# Designing a minibinder against a Zunongwangia DUF7793 protein

The target is a DUF7793 domain-containing protein from Zunongwangia, or possibly one domain of it.

Target sequence: MSIRDGILYITYKPIPELDLRAAKKIVAGRLIFQRHQSYPILCRIQHLKNISDQALDHFATKGSLMTSAVAILTNNDYDQSLALLFRDVHHPQVPVKLFKSELNALAFLQDYK

Starting minibinder, 67 residues: NEEEEEFSPEEVRRKLAALPPELRRLFARYYRKYRRRYGAPGESDAAVMSRALRRFLRALRREDDDQ

The site centers on the target's helical stretch from Asp77 to His90, flanked by Ile51 to Asp57 and by a strand and loop from Leu98 to Ser101. The binder faces it with its second and third helices and its C-terminal tail.

All structures and binding outcomes here are computed, not measured in a laboratory. Each trial makes one replacement in the binder and is compared with the reference, the best design so far.

## Trial 1: Arg32Ala

Following Arg32Ala, how does the binder compare with the reference? It is predicted to bind comparably. Neither side chain at this second-helix position steadily touches the target, so the positive charge seems dispensable. Arg32 stays.

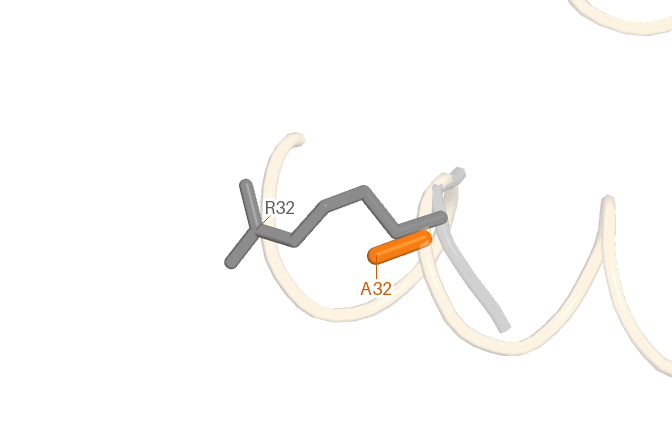
Arg32Ala, with no target residue close enough to draw; close-ups show the old side chain in gray, the new in orange and target residues in blue. Only one of the repeated predictions is pictured each time, with dashes for its possible hydrogen bonds; only those that persist from model to model count as bonds in the text.

## Trial 2: Asp65Glu

With Asp65Glu, is binding tightened or loosened? Seemingly neither, as modelled. In the tail, either acid forms a salt bridge with target Arg87, rests against Lys97 and Leu98, and hydrogen-bonds to the Leu98 backbone. The extra methylene preserves the same chemistry, and Asp65 stays.

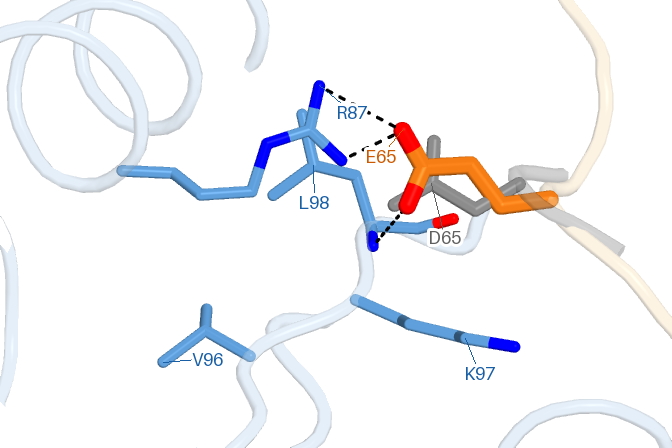
Asp65Glu beside target Arg87, Val96, Lys97 and Leu98.

## Trial 3: Tyr34Ile

Is the Tyr34Ile variant a tighter or a looser binder? Looser, by prediction. Tyr34, in the second helix, only grazes target Val89, yet with isoleucine the complex cannot be modelled reliably. So faint a contact does not explain the loss; the ring may support the binder's own fold. Tyr34 is kept.

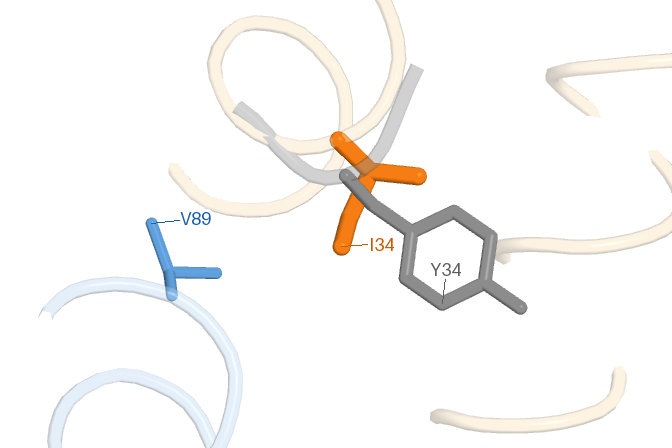
Tyr34Ile near target Val89.

## Trial 4: Leu26Val

How does Leu26Val look for binding? Very promising: predicted binding improves greatly. Both side chains, in the second helix, nestle against target Tyr78, Ser81 and Leu82, but their neighbors shift. Binder Arg29 now leans on target Leu85, and binder Leu60 moves from Asp77 to Gln80 and Ser81. Binder Arg55 and Asp64 stop packing against Asp88 and Asn104, respectively.

Valine stays hydrophobic while being a carbon smaller, which may let the helices seat better on this largely nonpolar patch. The Val26 design becomes the reference.

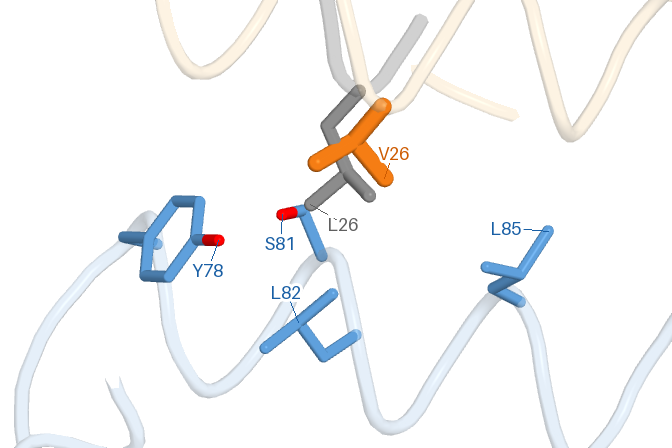
Leu26Val among target Tyr78, Ser81, Leu82 and Leu85.

## Trial 5: Asp64Tyr

With Asp64Tyr, does the binder become less sticky toward the target? Yes, it is predicted to be less sticky. In the tail, Asp64 lies against target Phe99 and hydrogen-bonds to Asn104 and the backbone of Lys100 and Ser101. Tyrosine instead bonds to Gln80 and the Asn76 backbone, and touches Lys100.

The backbone hydrogen bonds from binder Arg62 to target Gln80 and from binder Glu63 to target Lys100 also vanish. The new contacts apparently cannot repay the disturbance, so Asp64 stays.

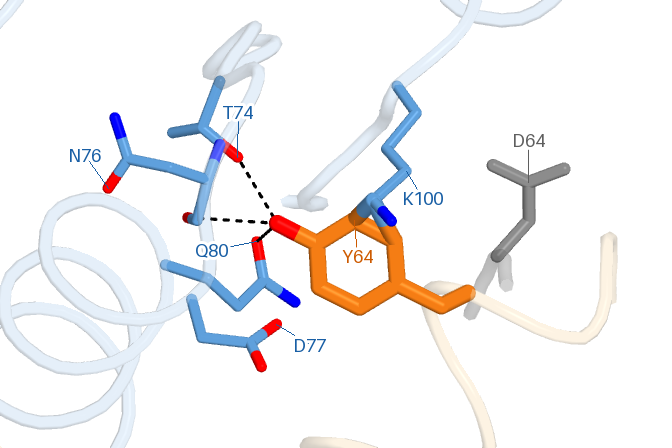
Asp64Tyr with target Thr74, Asn76, Asp77, Gln80 and Lys100, the old binder overlaid on the new pose.

## Trial 6: Glu63Trp

Would the Glu63Trp variant outcompete the reference? No, the prediction suggests it would lose. Glu63 holds target Lys100 through its backbone. Tryptophan retains a backbone bond there and adds packing against Gln80, Phe99 and Lys100. However, binder Asp64 loses Phe99 and the Lys100 backbone, and ends up near the like charge of target Asp77. The bulky ring probably displaces its neighbor in the tail. Glu63 stays.

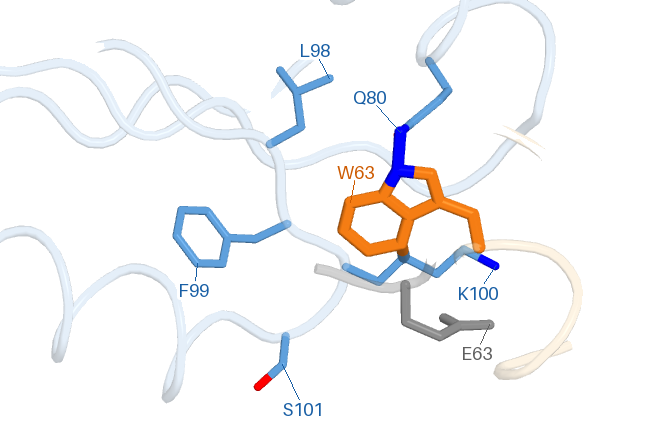
Glu63Trp beside target Gln80 and Leu98 through Ser101.

## Trial 7: Asp64Phe

Following Asp64Phe, how does binding compare with the reference? It is predicted to be worse. Phenylalanine touches target Leu98 but has no polar group to replace aspartate's hydrogen bonds, and the backbone bonds of binder Arg62 and Glu63 disappear again. With or without a hydroxyl, an aromatic ring seems a poor substitute. Asp64 remains.

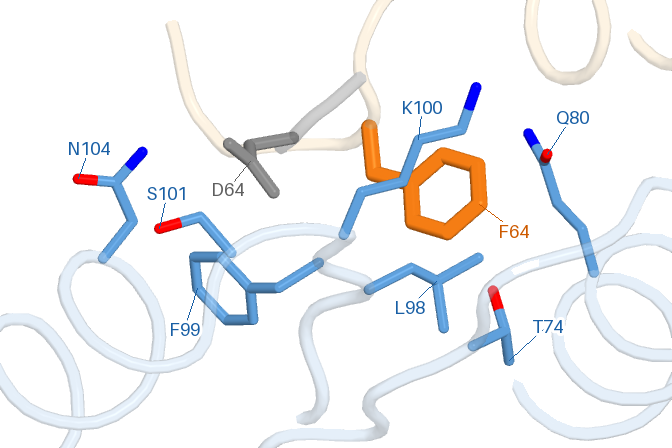
Asp64Phe with target Thr74, Gln80, Leu98 through Ser101, and Asn104.

## Trial 8: Asp64Pro

With Asp64Pro, is binding tightened or loosened? Loosened, by the look of the model. Proline trades aspartate's contacts for packing against target Leu98, while binder Glu63 and Asp65 lose their backbone pairing with Lys100 and Leu98. Proline is compact, so bulk alone is unlikely to explain the losses here; the missing carboxylate is the common thread. Asp64 is retained.

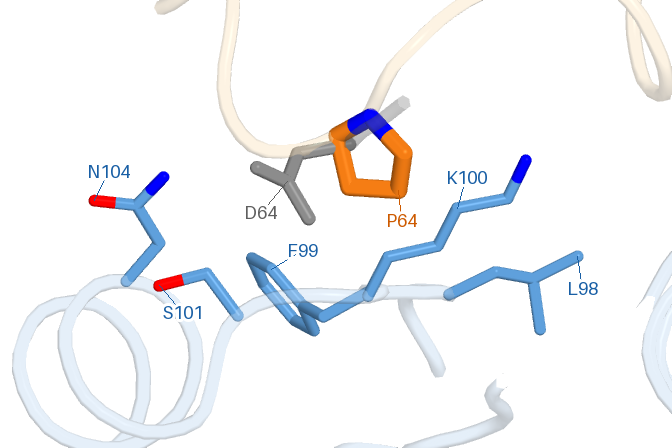
Asp64Pro near target Leu98 through Ser101, and Asn104.

## Trial 9: Phe56Tyr

Is the Phe56Tyr variant a tighter or a looser binder? Neither; its predicted affinity roughly matches the reference. Phe56, in the third helix, lies against target Ser81 and Leu84, and tyrosine keeps only Ser81. The hydroxyl finds no bonding partner on the target but seems tolerated. Phe56 stays.

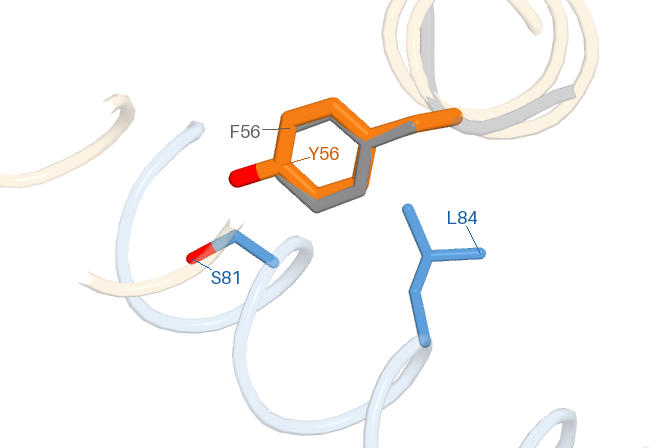
Phe56Tyr beside target Ser81 and Leu84.

## Trial 10: Leu60Gln

How does Leu60Gln look for binding? Poor; predicted binding deteriorates. From the third helix, Leu60 presses against target Gln80 and Ser81, whereas glutamine merely brushes these, Asp77 and Lys100. Although the surroundings are polar, the amide makes no steady hydrogen bond, so nonpolar packing probably serves better. Leu60 is kept.

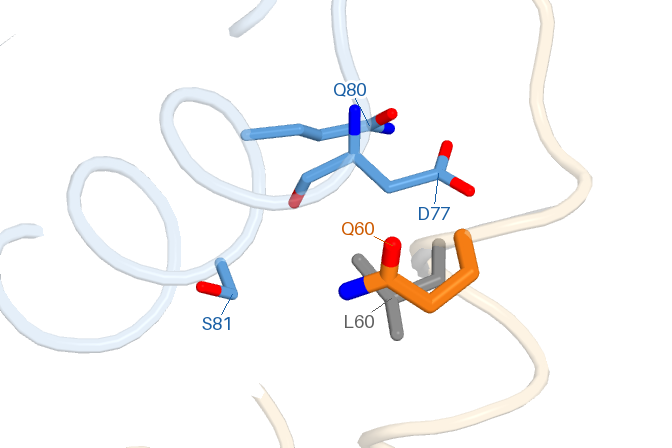
Leu60Gln near target Asp77, Gln80 and Ser81.

## Trial 11: Lys33Leu

With Lys33Leu, does the binder become less sticky? No, it is modelled as about equally sticky. Lys33 reaches from the second helix to target Asp53, Val89 and His90, and leucine keeps Val89 and His90. Lysine's hydrocarbon stem thus seems to matter more than its charge. Lys33 remains.

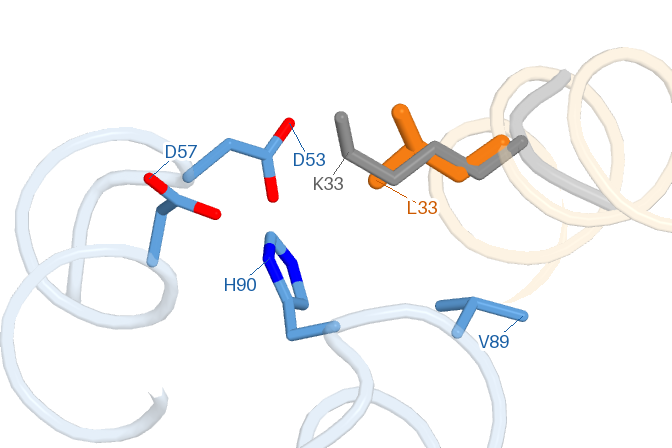
Lys33Leu with target Asp53, Asp57, Val89 and His90.

## Trial 12: Asp64Leu

Would the Asp64Leu variant outcompete the reference? No, it is predicted to lose by a wide margin. Leucine resembles aspartate in shape, but its side chain cannot hydrogen-bond, and it finds no steady target contact. Binder Arg62, Glu63 and Asp65 all lose backbone bonds to the target, suggesting that the tail comes loose without its anchor. Asp64 stays.

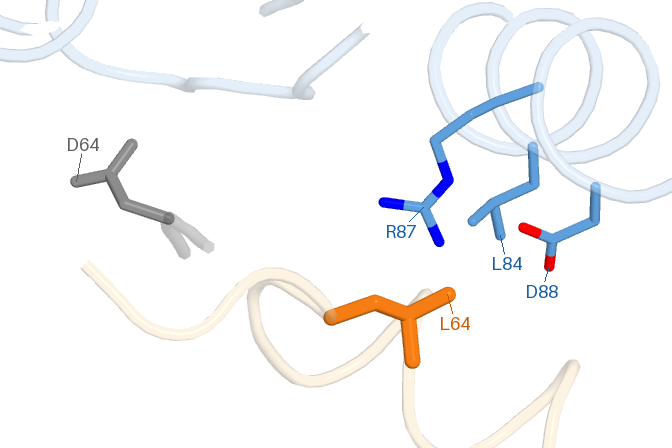
Asp64Leu with target Leu84, Arg87 and Asp88, the old binder overlaid on the new pose.

## Trial 13: Gln67Trp

Following Gln67Trp, how does the binder compare with the reference? It is expected to bind comparably. The terminal glutamine has no steady partner, while tryptophan spreads over target Lys97, Phe99, Asn104, Ala107 and Phe108. These contacts leave the lack of gain unexplained, though pinning down a mobile chain end may carry a cost. Gln67 stays.

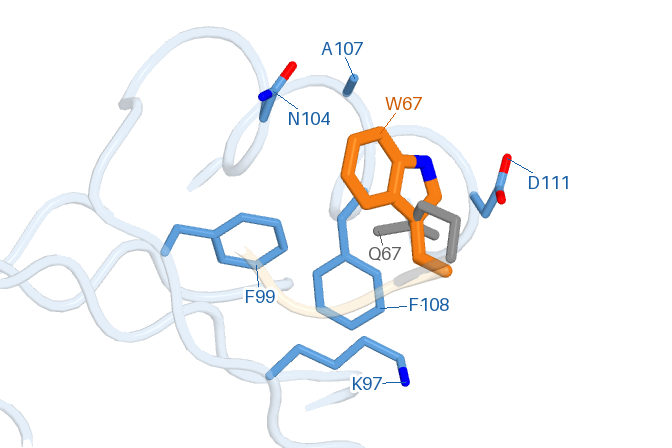
Gln67Trp against target Lys97, Phe99, Asn104, Ala107, Phe108 and Asp111.

## Trial 14: Glu22Gln

With Glu22Gln, is binding tightened or loosened? Seemingly neither, in the prediction. Glu22, in the second helix, has a salt bridge to target Lys49 in the starting design, but in the reference it simply rests on Tyr78. Neutral glutamine does the same, so the charge appears unnecessary. Glu22 remains.

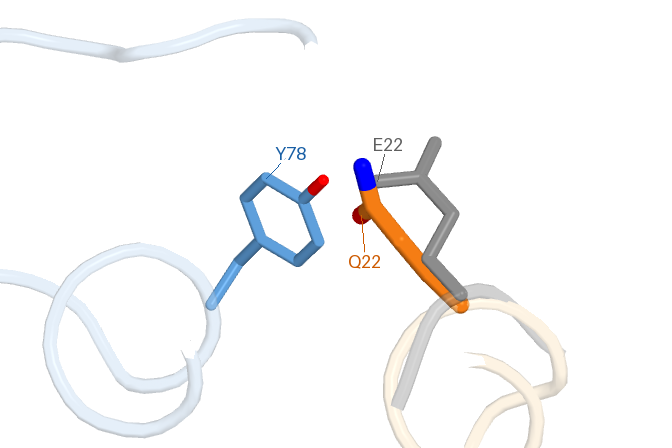
Glu22Gln beside target Tyr78.

## Trial 15: Ala59Gly

Is the Ala59Gly variant a tighter or a looser binder? Tighter, by prediction. Near the end of the third helix, Ala59 touches target Leu84 and hydrogen-bonds to Gln80 through its backbone. Glycine keeps that bond. Binder Leu60 takes over the Leu84 contact from Ala59 and Phe56, while binder Arg62 loses its bond to Gln80.

Glycine usually destabilizes helices, but removing the methyl here may allow a closer fit against the target. The design with Val26 and Gly59 becomes the reference.

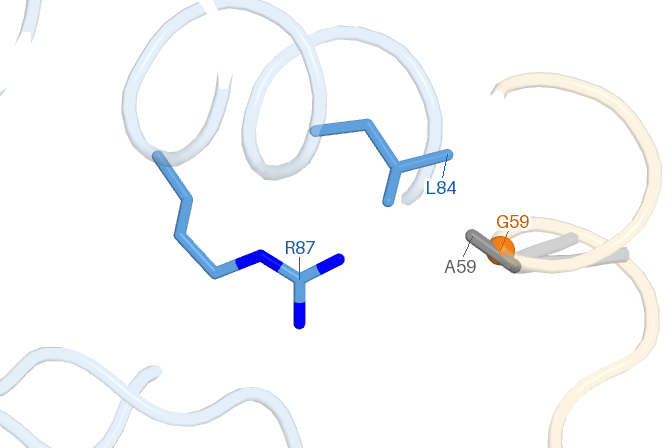
Ala59Gly near target Leu84 and Arg87.

## Trial 16: Asp66Phe

How does Asp66Phe look for binding? Unremarkable, with predicted binding about unchanged. Near the tip of the tail, Asp66 skims target Asn104, and phenylalanine sits more fully against it. A ring on this polar, peripheral spot apparently adds little, so Asp66 stays.

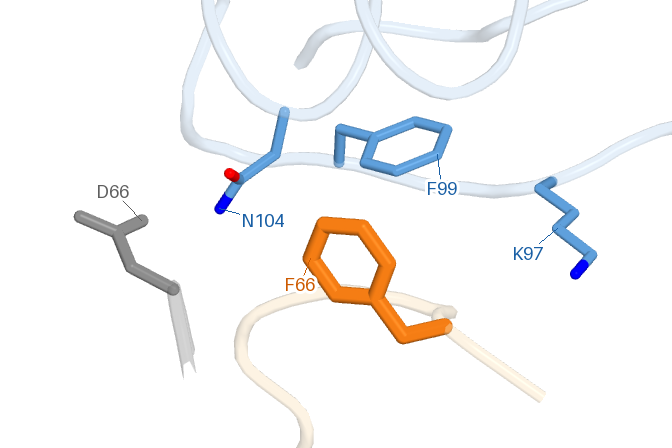
Asp66Phe with target Lys97, Phe99 and Asn104, the old binder overlaid on the new pose.

## The resulting design

The best design carries Leu26Val and Ala59Gly. Its interface is modelled with confidence, and it is predicted to bind far better than the starting design.

Final sequence: NEEEEEFSPEEVRRKLAALPPELRRVFARYYRKYRRRYGAPGESDAAVMSRALRRFLRGLRREDDDQ

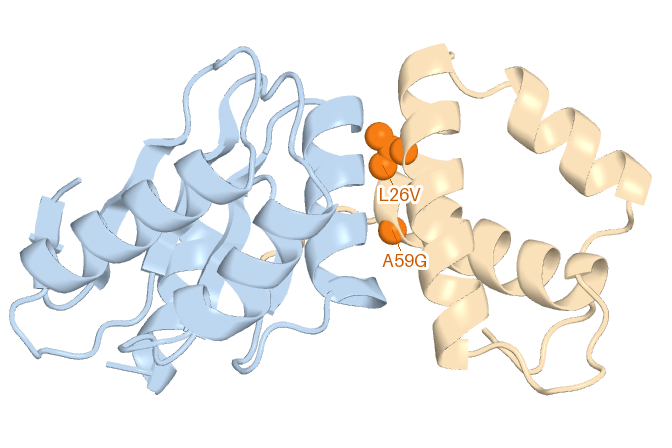
The whole final complex, with the target in pale blue, the binder in pale orange and the side chains that differ from the start as orange spheres.

## What this target wants from a binder

The predictions favor a close, largely nonpolar fit along the target's helical stretch. That means a small hydrophobic valine at binder position 26 against Tyr78, Ser81, Leu82 and Leu85, glycine at 59, and leucine rather than glutamine at 60 against Gln80, Ser81 and Leu84. Tyrosine is preferred to isoleucine at 34, for uncertain reasons.

Polar contacts surround this core. Binder Arg29 pairs with target Asp53, Tyr30 and Arg55 with Asp88, and Arg37 and Tyr38 with His91, although none of these was varied. In the tail, the predictions favor aspartate at 64, hydrogen-bonded to the backbone of target Lys100 and Ser101.

They argue against aromatic, leucine or proline side chains at 64, and against tryptophan at 63. Positions 22, 32, 33, 56 and 65 tolerate the replacements tried, and large rings at 66 or 67 add contact without a predicted gain in binding.